The target is the plasmid maintenance system killer from Bacillota, or possibly one domain of it.

Target sequence: MEVRYKTKKLKKICENFQLAQKEFGQDIAKKLFQRLNELKAAKSLYDISRLPATGFHKLEGSRKGQYAVYLVHPFRLVFKPITISENQTQDEIDLSKIVIIQIEEVIDYHGKEKR

Starting binder sequence: MTKEEKEDAILYKKLNGLWMDTALGATASKDIKKLKIYISIFKGIIKIAKKKKKNQNILELLFAAEAMEKNTSKKLKKLEQ

Predicted starting complex, target first:
């Protein structure tokens, strides 16, 4: 699947393990690189939904329309689909049609796990 | 790109496709014989990827293959008890 990045800084971190390790520490950086491999290897977002160890889930509230996968607790990797043609509700989105995503950020969900 | 970088890119694409198909199979299966085959595939990917850690994509693949080998081996062990 095609993986894009919200910012040039985020792209540099995600494409250089030493920078990711400096930014997040070794354990989070290793998991980040594992998650990036999974996303790149998937044919569509549907493949990610079939890997429950990722903790793949929809986000709500101010992040509605975005998704997350787990890194090392409490950190998550947040991304959104790049949709070329149609508006759909989150309940109507076909994950097998999502073949391009954008990494939005690595977020610390400390004390906010339920949201 | 260098010749080595081009060869590593081709290798990465092949192994990453194999990794995903194997990971989906290992996640879905409770068949002990199939799980043993999947573990062997992940170990093969690990062996190849360890030789090319300087390639960032292959390093990502190494981490993913190690995680799946560990998780699939744990699943197999529980099923054999």
């Amino acid at each position: 699947m095609e993986v894009r990045y919200k910012t040039k800084k985020l792209k540099k971190i995600c494409e250089n393990f030493q920078l990711a390790q400096k930014e997040f520490g070794q354990d989070i950086a290793k998991k980040l690189f594992q998650r990036l491999n999974e996303l790149k290897a998937a044919k569509s977002l549907y493949d990610i939904s079939r890997l429950p160890a990722t903790g793949f889930h929809k986000l709500e509230g101010s992040r509605k329309g975005q998704y997350a996968v787990y890194l090392v607790h409490p950190f998550r990797l947040v991304f959104k689909p790049i949709t070329i043609s149609e508006n759909q509700t989150q309940d109507e989105i076909d994950l097998s049609k999502i073949v391009i995503i954008q990494i939005e950020e690595v977020i610390d969900y400390h004390g906010k796990e339920k949201r | 790109m260098t010749k080595e970088e081009k060869e590593d890119a081709i290798l990465y694409k092949k192994l990453n496709g194999l990794w995903m198909d194997t990971a989906l199979g290992a996640t879905a299966s409770k068949d002990i014989k199939k799980l043993k085959i999947y573990i062997s595939i992940f170990k093969g990917i690990i062996k190849i990827a360890k030789k090319k850690k300087k390639n960032q994509n292959i390093l990502e693949l190494l981490f993913a293959a190690e995680a799946m080998e560990k998780n699939t081996s744990k699943k197999l062990k529980k099923l054999e008890q």

Every verdict on binding here is computed from predicted structures, and nothing has been measured.

Problem: The starting design is the first reference, the best design so far. In binder helix 3, Gln56 rests against target Glu15, and Ala64 against target Asn37. What follows from changing Gln56 to Tyr and Ala64 to Asn?

Solution: The variant is expected to be a far weaker binder, and the reference stays. No reliable binding arrangement emerges. Both side chains grow and may crowd the target, but their effects cannot be separated.

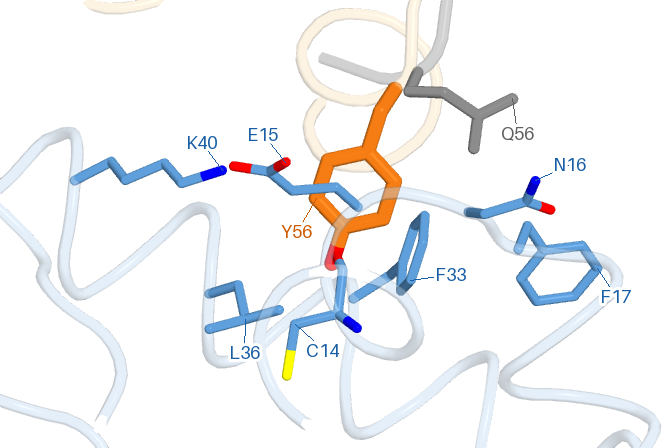
Gln56 to Tyr, overlaid on the reference pose near target Glu15 and Phe17, with the old side chain gray, the new one orange and target residues blue. These views use one predicted model apiece and draw its polar contacts as dashes; the text follows the consensus of the predictions, so the two can differ.

Problem: Binder Glu60 lies against target Phe33 and Asn37 and forms a salt bridge with target Lys40, while binder Ala64 touches that same Asn37. How does Glu60 to Lys with Ala64 to Arg fare?

Solution: Together they are expected to hurt badly, and both are dropped. The model cannot place this binder with confidence. Lys60 could repel target Lys40, and Arg64 may be too long, so either could be responsible.

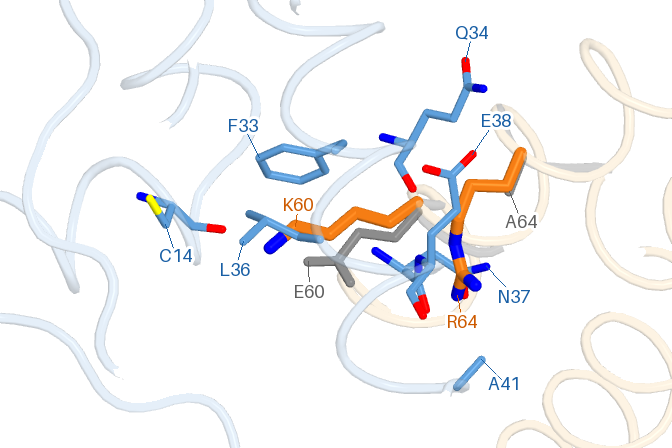
Glu60 to Lys and Ala64 to Arg, overlaid on the reference pose near target Phe33, Gln34 and Asn37.

Problem: In binder helix 1, Asn16 hydrogen-bonds to target Asn37 and touches target Ala41. What does Asn16 to Tyr do?

Solution: It underperforms heavily in silico and is discarded. With no dependable complex to inspect, the likely explanation is that a bulky ring cannot reproduce the small amide's hydrogen bond in the same space.

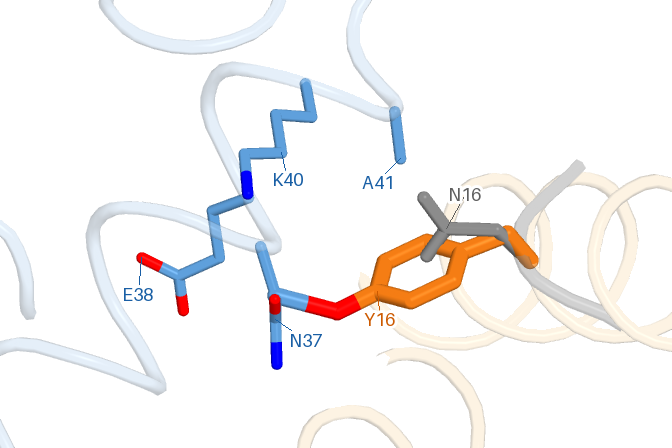
Asn16 to Tyr, near target Asn37 and Ala41.

Problem: Binder Ala67, in helix 3, only grazes target Gln34. What is the effect of Ala67 to Leu?

Solution: A much weaker binder is expected, so alanine stays. The variant's placement is uncertain. Perhaps helix 3 runs too close to the target here to admit a branched side chain.

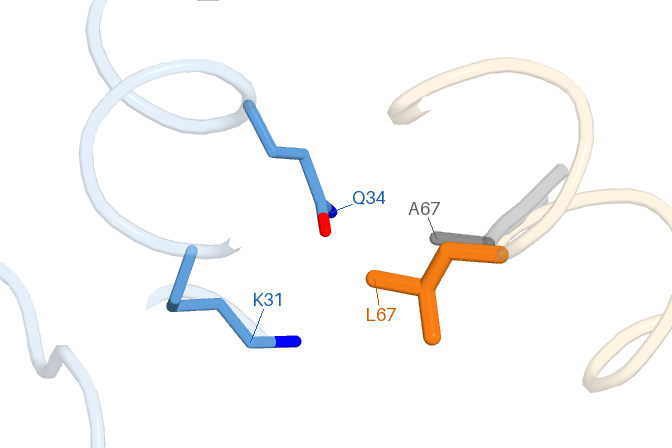
Ala67 to Leu, near target Lys31 and Gln34.

Problem: Binder Glu60 reaches target Phe33, Asn37 and Lys40. How does Glu60 to Asp compare?

Solution: This change is expected to hurt greatly and is not kept. No trustworthy pose results. Aspartate preserves the charge but is one carbon shorter and less suited to helices, suggesting that charge alone is not enough.

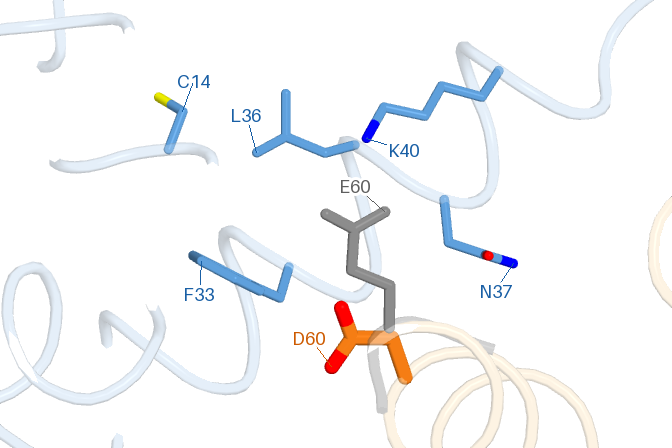
Glu60 to Asp, near target Phe33, Asn37 and Lys40.

Problem: Binder Ala23, in helix 1, makes only glancing contact with target Leu51. What happens with Ala23 to Leu?

Solution: In silico, the variant underperforms by a wide margin, leaving the reference in place. Leu23 does pack against target Leu51, but binder Asn16 loses its hydrogen bond to target Asn37. Binder Trp19 leaves target Glu38 and Ala41 to touch and hydrogen-bond with that Asn37. The added bulk seems to disturb how helix 1 sits.

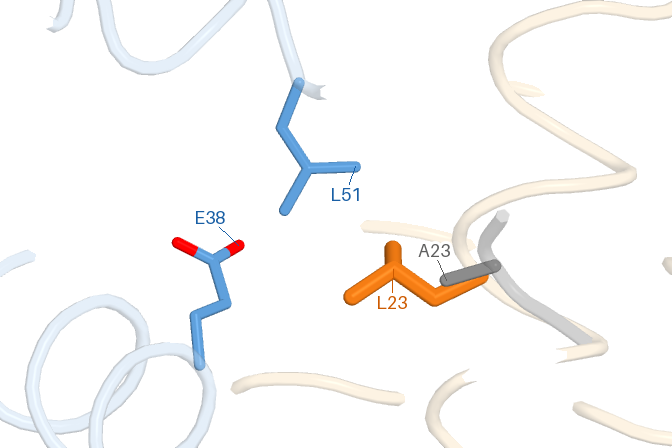
Ala23 to Leu, near target Glu38 and Leu51.

Problem: Binder Gly25, in helix 1, has no lasting contact with the target. What comes of Gly25 to Lys?

Solution: The variant is expected to be a far stronger binder and becomes the reference. Lys25 has no lasting target contact either, so direct contacts do not explain the gain. Glycine tends to destabilize helices, and lysine may steady the one that presents the neighboring interface residues.

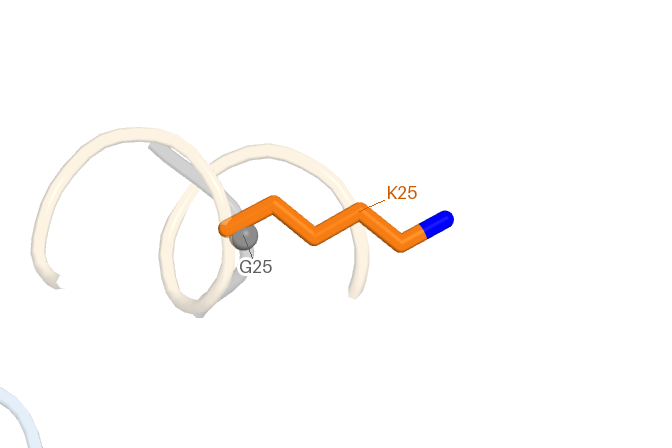
Gly25 to Lys, with no target residue close enough to be drawn.

Problem: Binder Met20, in helix 1, spans target Ala41, Ala42, Asp47 and Leu51. Binder Phe63, in helix 3, meets target Phe17, Lys30, Phe33 and Gln34. How does Met20 to Leu with Phe63 to Met perform?

Solution: The pair is expected to hurt severely, and neither is retained. Leu20 keeps the target alanines but no longer reaches Asp47 or Leu51, while Met63 loses target Gln34. Methionine's reach and phenylalanine's broad ring may both matter, though neither is tested alone.

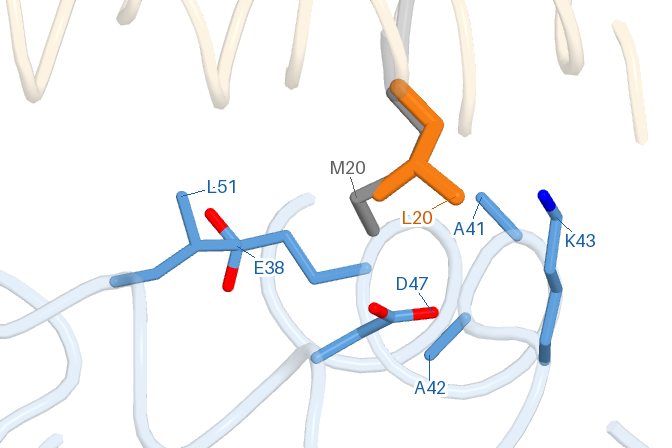
Met20 to Leu, near target Ala41, Ala42, Asp47 and Leu51.

Problem: Binder Ala64 now sits against target Gln34 and Asn37. What does Ala64 to Met bring?

Solution: The result is expected to be a much weaker binder, and the reference holds. The complex cannot be modelled convincingly. Even a flexible side chain may be too large where the two helices meet.

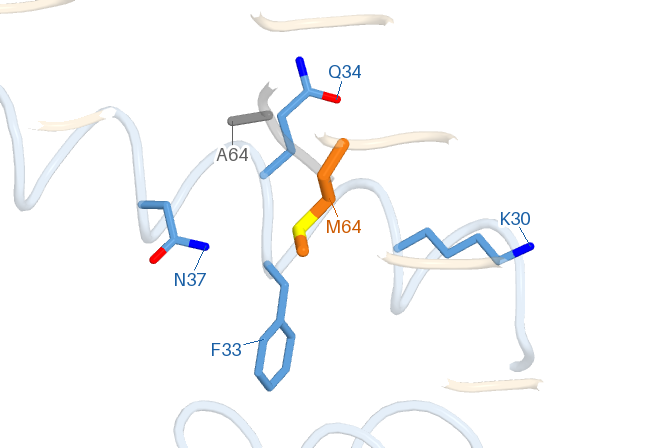
Ala64 to Met, near target Gln34 and Asn37.

Problem: In binder helix 1, Trp19 covers target Glu38 and Ala41, and Thr27 touches target Pro52. What follows from Trp19 to Tyr with Thr27 to Gln?

Solution: This variant greatly underperforms in silico and is set aside. Tyr19 keeps target Glu38 and adds a hydrogen bond to it, but loses target Ala41. Gln27 touches target Leu51 as well as Pro52. In helix 3, binder Leu59 loses target Phe17, and binder Phe63 loses target Gln34. The new contacts apparently fail to offset the lost packing, though neither change can be singled out.

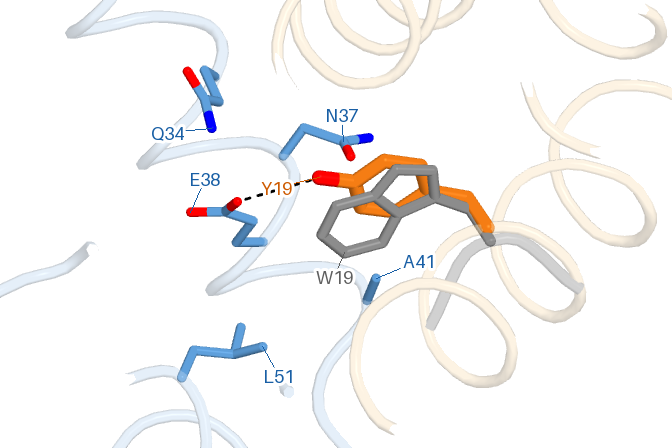
Trp19 to Tyr, near target Glu38 and Ala41.

Problem: Binder Met68, in helix 3, makes no consistent contact with the target. How does Met68 to Tyr fare?

Solution: It is expected to help, and the variant becomes the reference, carrying Lys25 and Tyr68. The tyrosine packs against target Leu51. Its ring probably extends the hydrophobic cover that binder Met20 and Leu24 already give that residue.

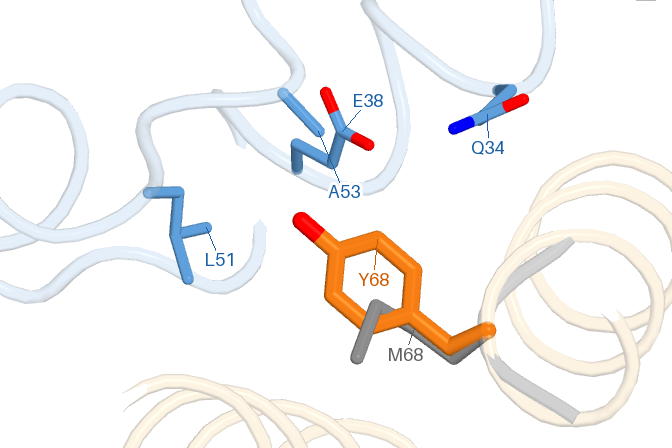
Met68 to Tyr, near target Glu38, Leu51 and Ala53.

Problem: Binder Leu59, in helix 3, nestles against target Phe17 and Phe33. What is the effect of Leu59 to Pro?

Solution: Expect a far weaker binder, so leucine remains. Pro59 merely brushes target Phe33. Binder Gln56 also loses target Glu15, and binder Asn57 loses its hydrogen bond to target Lys40. Proline lacks the backbone hydrogen that helices rely on, so it probably distorts this stretch as well as removing hydrophobic contact.

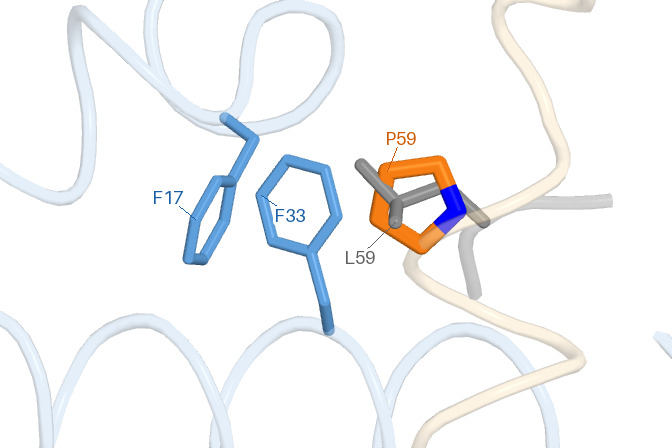
Leu59 to Pro, near target Phe17 and Phe33.

Problem: Binder Glu60 still touches target Phe33 and Asn37 and pairs with target Lys40. What does Glu60 to Asp do in the current reference?

Solution: Again it underperforms sharply in silico and is dropped. This time Asp60 retains those contacts, including the salt bridge, but binder Leu59 loses target Phe33. The shorter side chain may maintain its partners at a cost to nearby packing, although the contacts explain little of so large a fall.

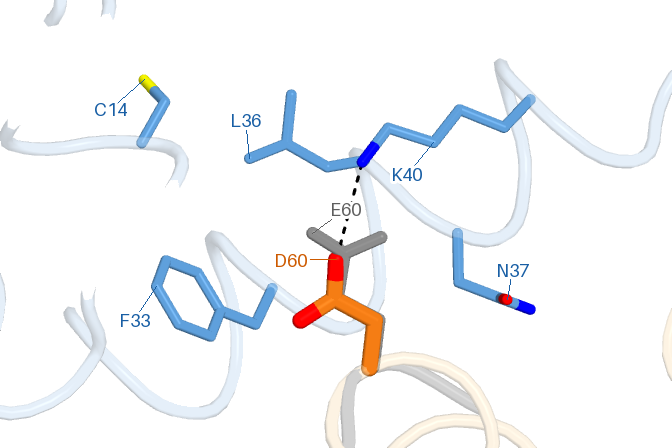
Glu60 to Asp, near target Phe33, Leu36, Asn37 and Lys40.

Problem: Binder Ala23 remains in faint contact with target Leu51. How does Ala23 to Val compare?

Solution: It is expected to make little difference, and alanine stays. Val23 packs against target Leu51, while binder Met20 gains target Glu38 and binder Leu24 gains target Asp47. Binder Trp19 trades target Glu38 and Ala41 for a hydrogen bond to target Asn37, and binder Asn16 loses target Ala41. Gains and losses seem to cancel. Unlike leucine, valine spares the hydrogen bond of binder Asn16, perhaps because it is smaller, though the references also differ.

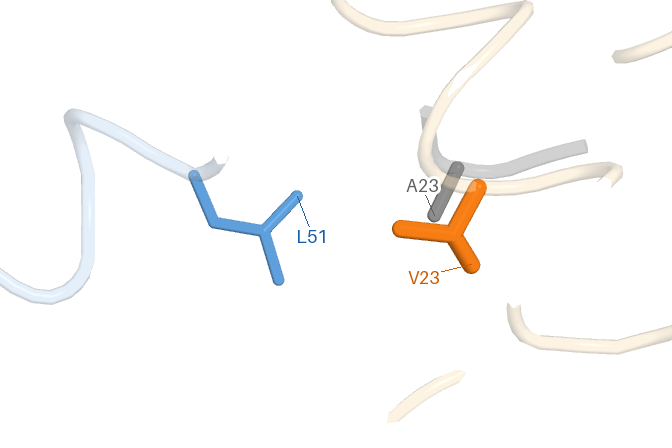
Ala23 to Val, beside target Leu51.

Problem: Binder Ala64 contacts target Gln34 and Asn37. What happens with Ala64 to Phe?

Solution: The change is expected to hurt badly and is rejected. No credible pose is found. Asparagine and arginine in paired changes, and methionine and phenylalanine alone, all give this result, which suggests that size is the obstacle.

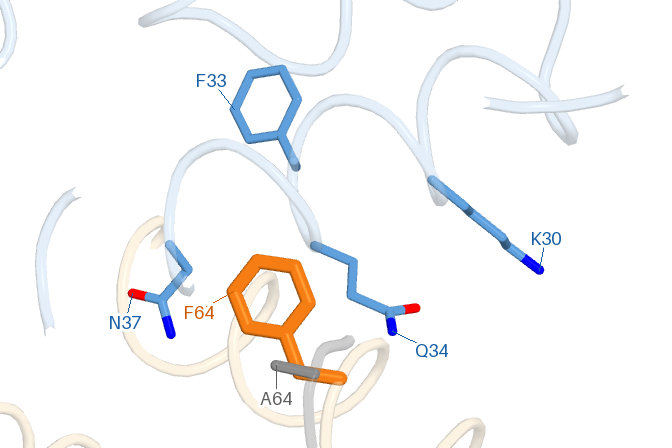
Ala64 to Phe, near target Phe33, Gln34 and Asn37.

Problem: Binder Tyr12, in helix 1, skims target Asn37 and Lys40. Binder Glu60 contacts target Phe33 and Asn37 and forms its salt bridge with that Lys40. What comes of Tyr12 to Leu with Glu60 to Gln?

Solution: The variant outperforms the reference in silico, and both changes are kept. Leu12 has no persistent target contact. Gln60 keeps target Phe33 and Asn37, adds Leu36, and hydrogen-bonds to target Lys40 and the backbone of target Cys14. Binder Gln56 also gains contact with target Asn16. Glutamine has glutamate's length but can both donate and accept hydrogen bonds, which may suit this site. The gain still belongs to the pair, since neither change is tested alone.

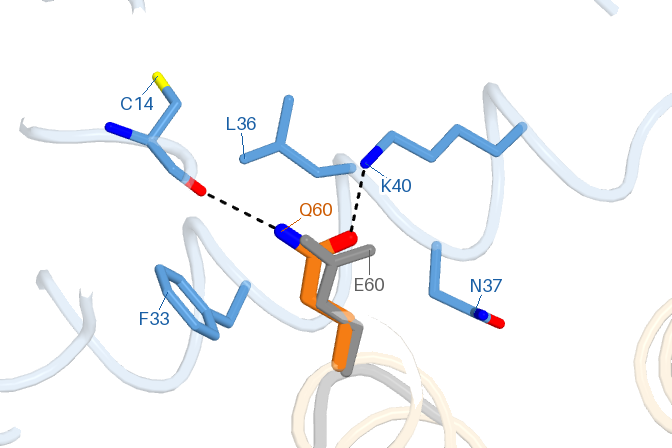
Glu60 to Gln, near target Cys14, Phe33, Leu36, Asn37 and Lys40.

The best design combines Tyr12 to Leu, Gly25 to Lys, Glu60 to Gln and Met68 to Tyr. It has a confidently predicted interface and is expected to be a far stronger binder than the starting design.

Final binder sequence: MTKEEKEDAILLKKLNGLWMDTALKATASKDIKKLKIYISIFKGIIKIAKKKKKNQNILQLLFAAEAYEKNTSKKLKKLEQ

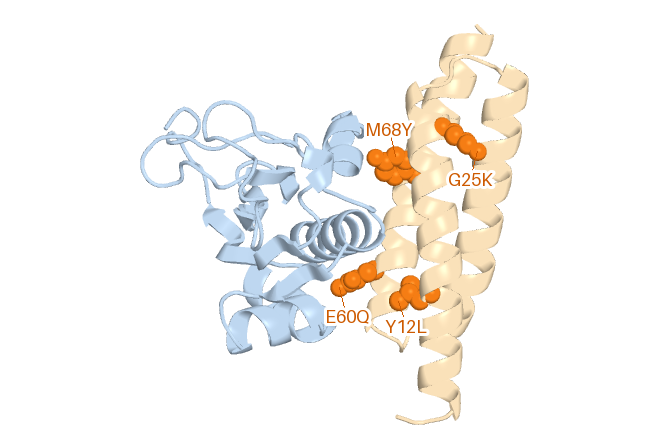
The whole final complex, with the target pale blue, the binder pale orange and side chains that differ from the start as orange spheres.

For this target, the predictions favor two binder helices with closely fitted side chains. On helix 1, they favor a small amide, Asn16, bonded to target Asn37. The best design also keeps the broad ring of Trp19 over target Glu38 and Ala41, the long Met20 reaching target Leu51, and Leu24 and Thr27 covering target Arg50 to Pro52, though none of these is tested alone. Lysine is preferred to glycine at binder position 25, probably for helix stability.

On helix 3, hydrophobic Leu59 and Phe63 meet target Phe17 and Phe33, and aromatic Tyr68 reaches target Leu51. Binder position 60 appears to need a polar side chain of glutamate's length that can bond to target Lys40, with glutamine favored in combination with Leu12. Alanine suits binder positions 64 and 67, close against target Gln34.

The predictions argue against bulk at binder positions 16, 64 and 67, anything larger than valine at 23, proline at 59 and aspartate at 60. They also suggest that a new contact is worth little when it displaces the packing already there.